# Fitting a helical minibinder to an acetyltransferase

The starting design is a 69-residue minibinder that lays two helices against its target, an acetyltransferase. The structures and binding effects described here may be plausible, but all are computed and none is measured.

Target sequence: MSKSTATTEADTVEELRERVAAGKPRALSGPAAFKAMDMTSNGREPPGDGAGNGETVAVDLPSVRRLEAVGFRAWPASSVQYDGSWLIRLTAGHPSKRLNSVNPLDPSDYRDIAIRLEKARRLFAESGRSLTVRQTPLTPPKMIDHMDGEGWTSFAHSLVLALDLAERDFSEGIDHLPIKDVGRFVDARILIGRDPPEAKQALTGIINAIKPECGLFLFEDRKIGPTAVSLVVHDNDLAGIMQFAVAEAVRRRGVGSALLDASLRWARLKGAKKAWLQVEADNGAAIELYRKAGFTEVYRYLYRTPKV

Starting binder sequence: MTKEEIDERMEEALEQIALWLEDLREFLEEIFEAGGNPEENARGITRAMMKSVRYYLKEYMALAEMRAR

This is the structural model for those sequences.
């Protein structure tokens, strides 16, 4: 019975969604290791173990593609170019790999890999950067083979985690209002993350360029000053938690849990169905925090760059 | 699977289709606002997005067939 008389029976997809509210989420499975992190980390780290993994989590490619797309809107690059299904992102003045990488979005788009990567290398070089590829489950296997065969390094192994907001108990806790002052948020973020002061202009510019609705969360202590920050970006059914950081002086005192709760409450009040975040795989403390909050792994990603 | 479980999965598939079509609309608007060459580059990205739409459509149709049995 395909589309017979169902239009009067089946309300709009949005109405059906509301009637199924808090419906059972799709199972998200896989072990989780979480890190409250500055997602703009800039260090080049020794290769972890770029070889032979990626079978720890079952995931459908449309979910990966959607979370990548929403993530790009939540942290916009200043320059975006396209090569087939490859999204090429570059941002002058900000070193973040997420803002400066080649992002394949279709595993079947593997035509002319060597030529297209060389074109991308020249584009990155014009901006004074080494070519970087964000490798996700969407990356064509033939592109991975090419990079492996040329000895590219692998680094910044990370997890994308999600949480179904309908399954979280919000009966305890209090609402926190987000602040509106971007400069105040950025100053706090830089202080907590011990970033160079020169990062202020770039970080402010990126946050001001975010088109979806944002919540800027800032916790302060009368004696210590800024203690924790979180940026929450609401995009239809999804809310991304970004720039989540807790000052070293107050770690393991419940401040991170309280900030995460405030972030998730705001996301739910805005109408998001799921929250998502990205965390480096070696950040055990953050991963424990997110796992206790109900986050589970959706997929993993890492970055690749040519060997010098 | 129960009929109720099938109905729930069908509703989820429809929701995903609607969300993907909205993402596609936003992408196309972004391309034209940016002044890029939509013919050269939009084809690959839109094809990738449509693969997601087609995935959920196939899931919906398979569930509908199970439901009818």
């Amino acid at each position: 019975m395909s589309k017979s008389t169902a239009t009067t029976e089946a309300d709009t997809v949005e109405e059906l969604r509301e009637r199924v509210a808090a419906g059972k989420p799709r199972a998200l499975s896989g072990p989780a290791a979480f890190k409250a992190m500055d997602m703009t980390s800039n260090g080049r780290e020794p290769p972890g173990d770029g070889a032979g993994n990626g079978e720890t989590v079952a995931v459908d490619l449309p979910s990966v593609r959607r979370l990548e797309a929403v993530g790009f809107r939540a942290w916009p690059a200043s320059s975006v170019q396209y090569d087939g299904s490859w999204l090429i992102r570059l941002t002058a003045g900000h070193p973040s790999k997420r803002l400066n990488s080649v992002n394949p979005l279709d595993p079947s788009d593997y035509r002319d890999i060597a030529i297209r990567l060389e074109k991308a290398r020249r584009l990155f070089a014009e901006s004074g950067r080494s070519l970087t590829v964000r490798q996700t489950p969407l990356t064509p296997p033939k592109m991975i083979d090419h990079m492996d065969g040329e000895g590219w390094t692998s680094f910044a192994h990370s997890l994308v985690l999600a949480l179904d907001l309908a399954e979280r108990d919000f009966s305890e806790g209090i609402d926190h209002l987000p602040i509106k002052d971007v400069g105040r948020f950025v100053d706090a973020r830089i202080l907590i993350g011990r970033d160079p002061p020169e990062a202020k202009q770039a970080l402010t510019g990126i946050i001001n360029a975010i088109k979806p609705e944002c919540g800027l969360f800032l916790f302060e202590d009368r004696k210590i000053g800024p203690t924790a920050v979180s940026l929450v970006v609401h995009d239809n059914d999804l809310a991304g938690i970004m720039q989540f950081a807790v000052a070293e002086a107050v770690r393991r005192r419940g401040v991170g849990s309280a900030l995460l709760d405030a972030s998730l409450r705001w996301a739910r009040l805005k109408g998001a169905k799921k929250a998502w975040l990205q965390v480096e795989a070696d950040n055990g403390a953050a991963i424990e925090l997110y796992r206790k909050a109900g986050f589970t792994e959706v997929y993993r990603y890492l970055y690749r760059t040519p060997k010098v | 699977m129960t009929k109720e479980e099938i109905d729930e999965r069908m509703e989820e598939a429809l929701e995903q289709i609607a969300l993907w079509l909205e993402d596609l609309r936003e992408f196309l608007e972004e391309i034209f606002e940016a002044g890029g060459n939509p013919e050269e580059n939009a084809r690959g990205i839109t094809r990738a997005m449509m693969k997601s739409v087609r995935y959920y459509l196939k899931e919906y149709m398979a569930l509908a067939e199970m439901r009818a049995r």

On the binder's first helix, L19 rests against target R66, N236 and D237, W20 lies over target R65 and R66, and D23 forms salt bridges with target R66 and R73. Binder F27 and I31 meet Y82 on a target strand.

On the second helix, I45 touches target Y82 and S85, while K51 reaches target D106 and S108. Binder S52 and the backbone of A48 hydrogen-bond to target R65, and binder S52, Y55 and Y56 gather around P62 in a target helix.

Each binder variant is made from, and compared with, the best design so far, called the parent sequence.

## Along the two binder helices

What happens when E15→W in the first helix is combined with I45→A in the second? The modelled interaction gets much weaker. Binder E15 has no lasting partner, whereas tryptophan reaches target V20, G23 and K24. Alanine still touches target Y82 but trades the S85 contact for a backbone hydrogen bond to G84. The binder shifts, bringing its D23 near the like charge of target D235. Repulsion or the smaller side chain at 45 may outweigh the new contacts, and neither substitution is kept.

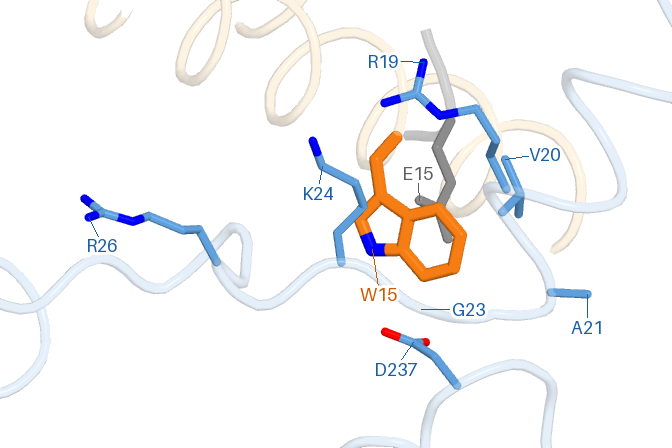
E15→W, with the old side chain in gray, the new one in orange and target residues, including V20, G23 and K24, in blue. Dashes in these pictures mark polar contacts in a single prediction; the discussion ignores those that don't recur across predictions.

How does a charge reversal in the first helix, E22→K, fare? Its predicted effect is positive. The glutamate makes no steady contact, but in a shifted pose the lysine hydrogen-bonds to N236 in a target loop. A long side chain that donates hydrogen bonds seems to suit this amide. The variant becomes the parent sequence.

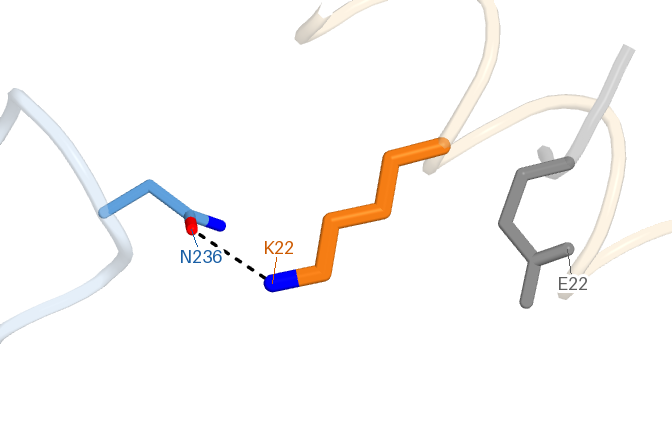
E22→K beside target N236.

What comes of pairing S52→L with E59→Y in the second helix? The predicted effect is strongly negative. Leucine touches target P62 and R65 but cannot make serine's hydrogen bond to R65. Tyrosine gives the previously idle position 59 contacts with target V20, K24 and P25. As the binder moves, its A48 also lets go of target R65. Losing both hydrogen bonds to that arginine may be the main cost, and the pair is dropped.

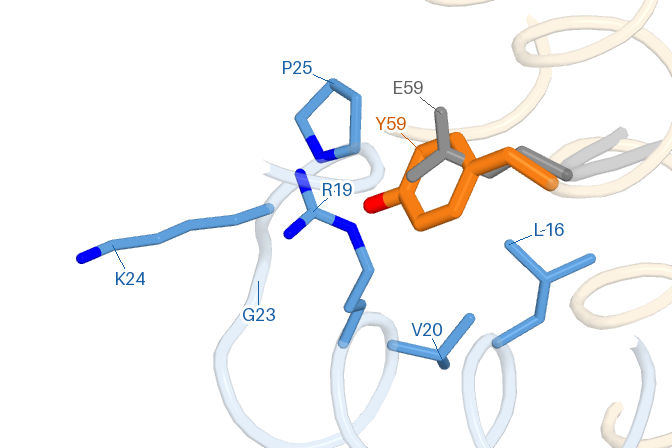
E59→Y near target V20, K24 and P25, with the old binder laid onto the new pose.

What does F27→Y do by adding a hydroxyl to a first-helix ring? It weakens the modelled interaction. Either ring touches target Y82, but the binder moves. Its E40 and N41 gain polar contacts, while its K22 loses the bond to target N236 and its A48 loses target R65. The exchange appears unfavorable, so F27 stays.

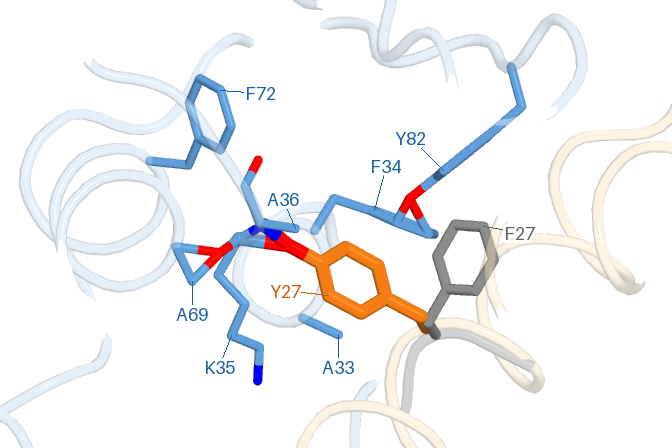
F27→Y near target A69, F72 and Y82, with the old binder laid onto the new pose.

Do E12→H and L21→N, both in the first helix, make a difference? The modelled interaction is about the same. Although the pose shifts, neither position holds a lasting target contact before or after, which probably explains the tolerance. The parent sequence is retained.

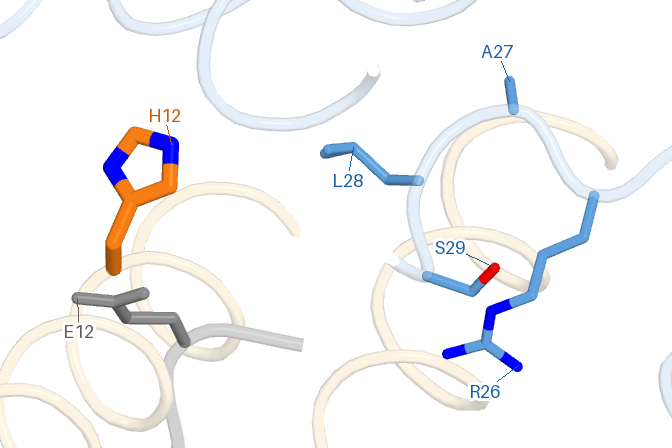
E12→H with target R26, A27, L28 and S29.

## Around the target helix and its neighboring loops

How does the binder respond to W20→S together with K51→L? The modelled interaction gets much stronger. Tryptophan covers target R65 and R66, whereas serine only grazes R66. Leucine gives up lysine's salt bridge to target D106 and hydrogen bond to S108, and merely brushes R65 and D106. Yet the binder resettles, with its D23 and F27 now against target A69 and its E26 against target R73. Removing the bulky ring may let the first helix sit better, though neither substitution is tested alone. Both enter the parent sequence.

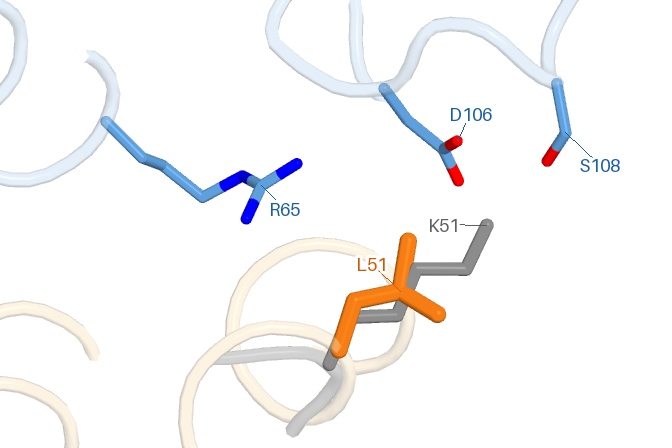
K51→L with target R65, D106 and S108.

What does F27→Y do in this new parent sequence? This time the predicted effect is neutral. Phenylalanine lies among target A69, F72, Y82, L87 and L105, and tyrosine keeps all but L87. In the shifted pose, polar gains at binder E40 and N41 may offset packing lost at binder I45, A48 and M49. F27 stays, and the comparison shows that a substitution's effect can depend on the surrounding sequence.

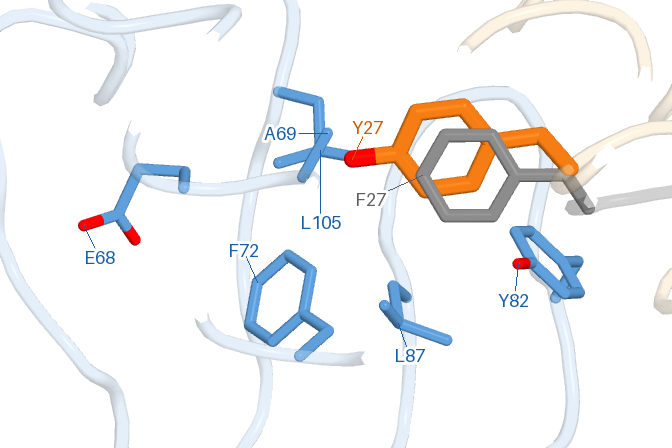
F27→Y among target A69, F72, Y82, L87 and L105.

What if L51→K brings back the lysine while Y55→E adds an acid one turn along? The modelled interaction hardly changes. Lysine recovers its bonds to target D106 and S108, while glutamate keeps tyrosine's contact with target P62 but not D60. The two effects could cancel, or both could be small. Neither substitution is carried forward.

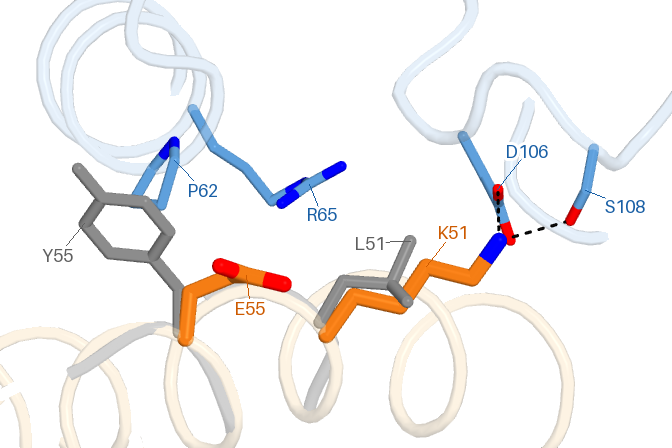
L51→K and Y55→E with target P62, R65, D106 and S108, the old binder laid onto the new pose.

How does the neighboring substitution Y56→R turn out? Its predicted effect is strongly negative. Tyrosine rests on target P62, but arginine finds no stable partner. The binder shifts, and its F27 loses target F72 and Y82 while its D23 loses target A69. A flat ring against proline may therefore help position the whole binder. Y56 is kept.

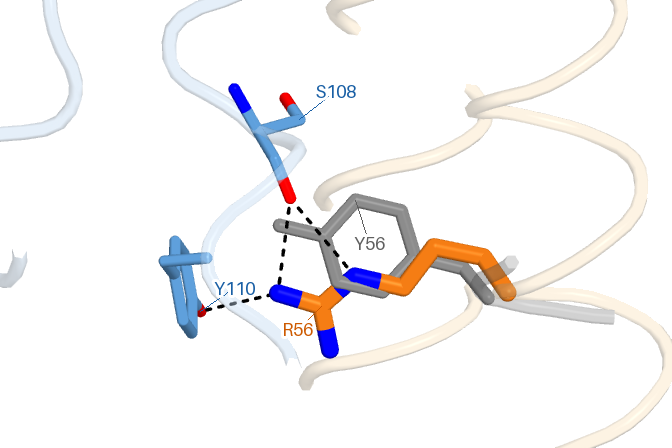
Y56→R with target S108 and Y110, the old binder laid onto the new pose.

What follows when L19→N makes a first-helix contact polar? The modelled interaction holds about level. Leucine lies against target R66, N236 and D237. Asparagine still touches R66 and hydrogen-bonds to the other two, so this polar patch seems to accept either kind of contact. The parent sequence keeps L19.

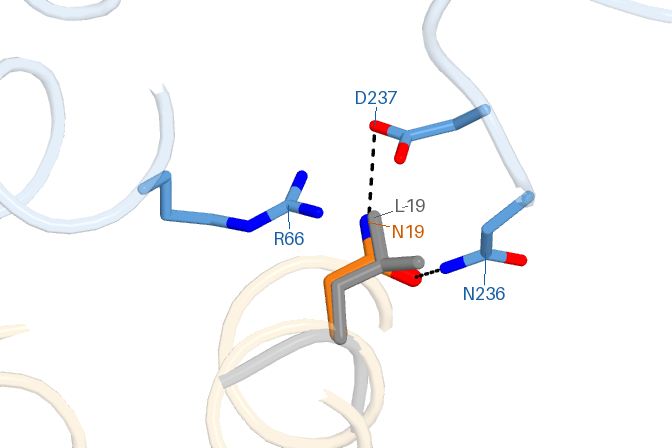
L19→N with target R66, N236 and D237, the old binder laid onto the new pose.

What is the effect of two adjacent aspartates, E26→D and F27→D? The modelled interaction becomes far weaker. Position 26 still touches target R73 and gains a hydrogen bond to N236, but both it and binder D23 now sit near the negative charge of target D235. Position 27 exchanges its whole hydrophobic patch for a salt bridge with target R73. Lost packing and repulsion probably both contribute, and the pair is discarded.

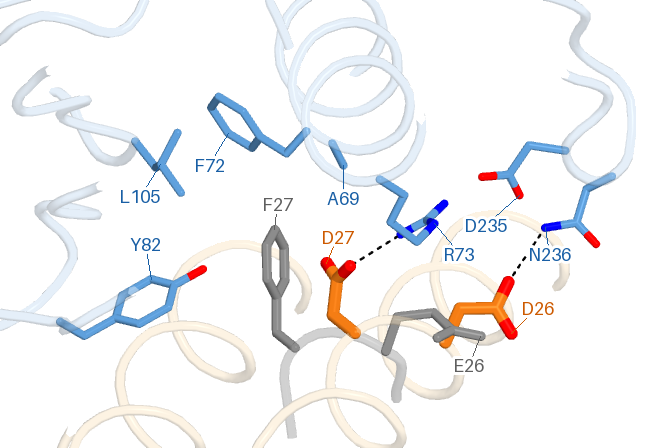
E26→D and F27→D with target residues including F72, R73, Y82 and D235.

## The second helix and the interface edges

Does adding a side chain through G44→N matter? The predicted effect is neutral. Glycine skims G84 and S85 in a target loop, and asparagine settles against G84. Binder N41 gains contacts with target Y82 and G84, perhaps balancing packing lost at target L87 and L105. G44 remains.

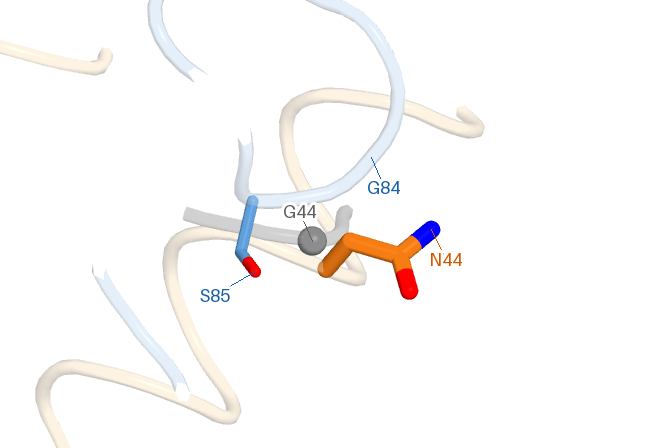
G44→N beside target G84 and S85.

How do two aromatic substitutions, E33→W and S52→Y, fare together? The modelled interaction gets weaker. Tryptophan loses the first helix's salt bridge to target K211 and finds no replacement. Tyrosine touches target L61, P62 and R65, but the hydrogen bonds from binder positions 52 and 48 to R65 disappear. New bonds from binder S20 and D23 to that arginine apparently do not compensate. Either substitution could be responsible, and neither is kept.

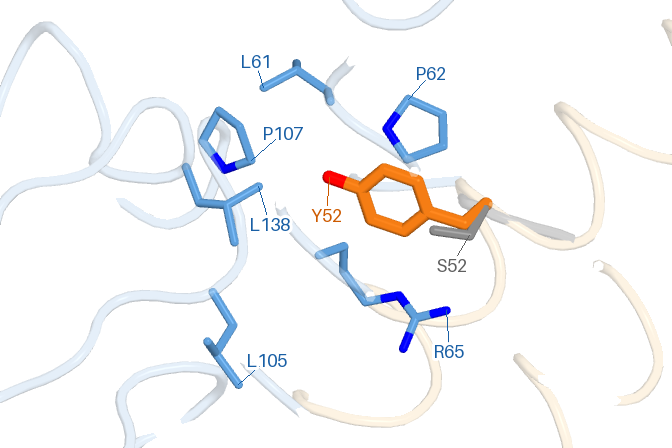
S52→Y with target L61, P62 and R65, the old binder laid onto the new pose.

What about E26→I combined with R47→K? There is little change in the modelled interaction. Isoleucine leans on target R73 as glutamate does, suggesting that this contact needs no charge. Arginine at 47 only brushes target D106, whereas lysine forms a salt bridge to it and a hydrogen bond to S108. The contacts do not explain why these bonds bring no gain. The parent sequence stands.

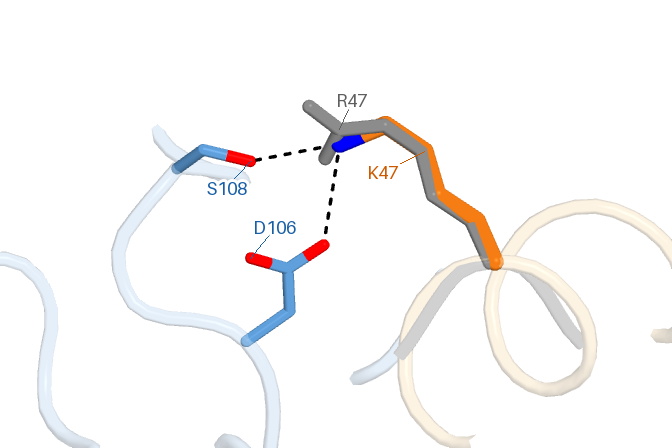
R47→K with target D106 and S108, the old binder laid onto the new pose.

What does S52→L do on its own? The predicted effect is negative. Leucine touches target P62, R65 and R66 but forfeits the hydrogen bond to R65, and binder F27, A48 and M49 each lose some packing. With the substitution isolated, a small hydrogen-bonding side chain looks preferable here, in keeping with both paired variants at this position. S52 stays.

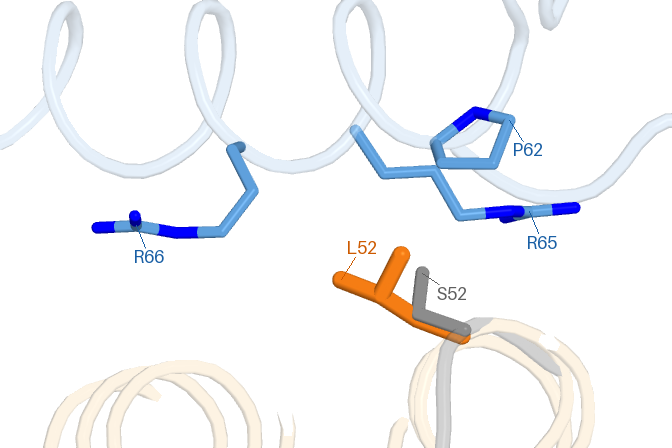
S52→L with target P62, R65 and R66, the old binder laid onto the new pose.

Where do K22→F and A48→D lead? Their predicted effect is strongly negative. In the parent sequence, K22 lightly touches target N236, while A48 sits against target L105 and bonds through its backbone to target R65. The variant yields no reliable pose, so its contacts cannot be read. A charge may fit poorly in alanine's nonpolar spot, but the phenylalanine could also contribute. Both are left behind.

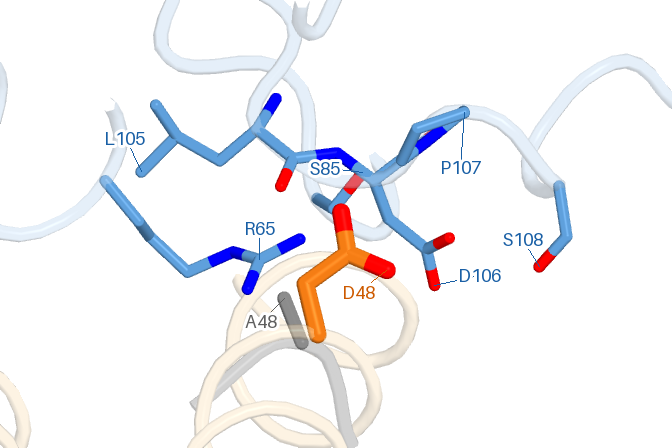
A48→D with target R65, L105 and D106, the variant laid onto the earlier design's pose.

Does moving a side-chain branch with L51→I alter anything? The modelled interaction is essentially unchanged. Both side chains only graze target R65 and D106, with isoleucine also brushing target E9. Such light contact probably places few demands on shape, and L51 remains.

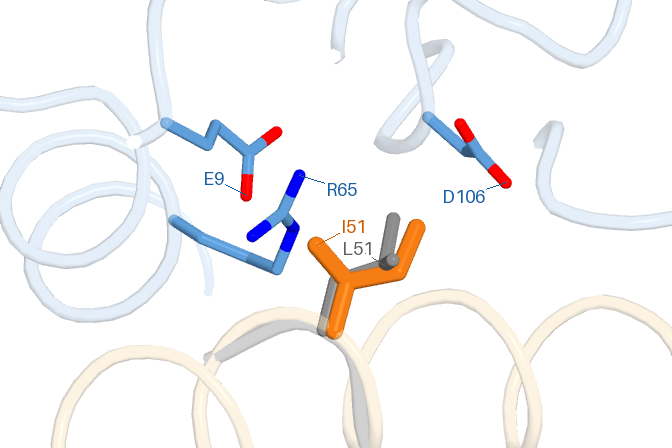
L51→I with target E9, R65 and D106, the old binder laid onto the new pose.

## The whole interface

The best design carries W20→S, E22→K and K51→L. Its modelled interaction is much stronger than that of the starting design, and its interface is predicted with confidence.

Final binder sequence: MTKEEIDERMEEALEQIALSLKDLREFLEEIFEAGGNPEENARGITRAMMLSVRYYLKEYMALAEMRAR

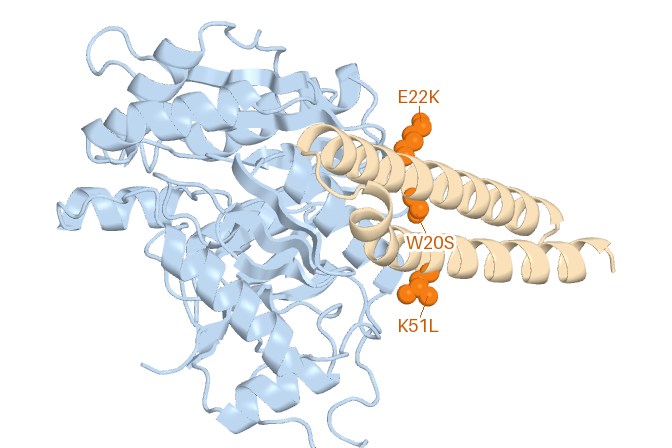
The final complex, with the target in pale blue, the binder in pale orange and the side chains that differ from the start as orange spheres.

The predictions favor a binder with an aromatic ring at 27, preferably phenylalanine, in the patch formed by target A69, F72, Y82, L87 and L105, with nonpolar binder I31 and I45 alongside. They also favor tyrosine at 56 against target P62, and small residues at 48 and 52 that preserve the hydrogen bonds to target R65. An acid at 23 pairs with target R66 and R73, although no variant replaces it. Lysine is preferred to glutamate at 22, and serine at 20 with leucine at 51 is preferred to the starting pair.

Binder positions 19, 44 and 51 tolerate the single substitutions tried. The predictions argue against charged replacements for the rings at 27 and 56, bulk at 52, acids crowded near target D235 and, more tentatively, a charge at 48.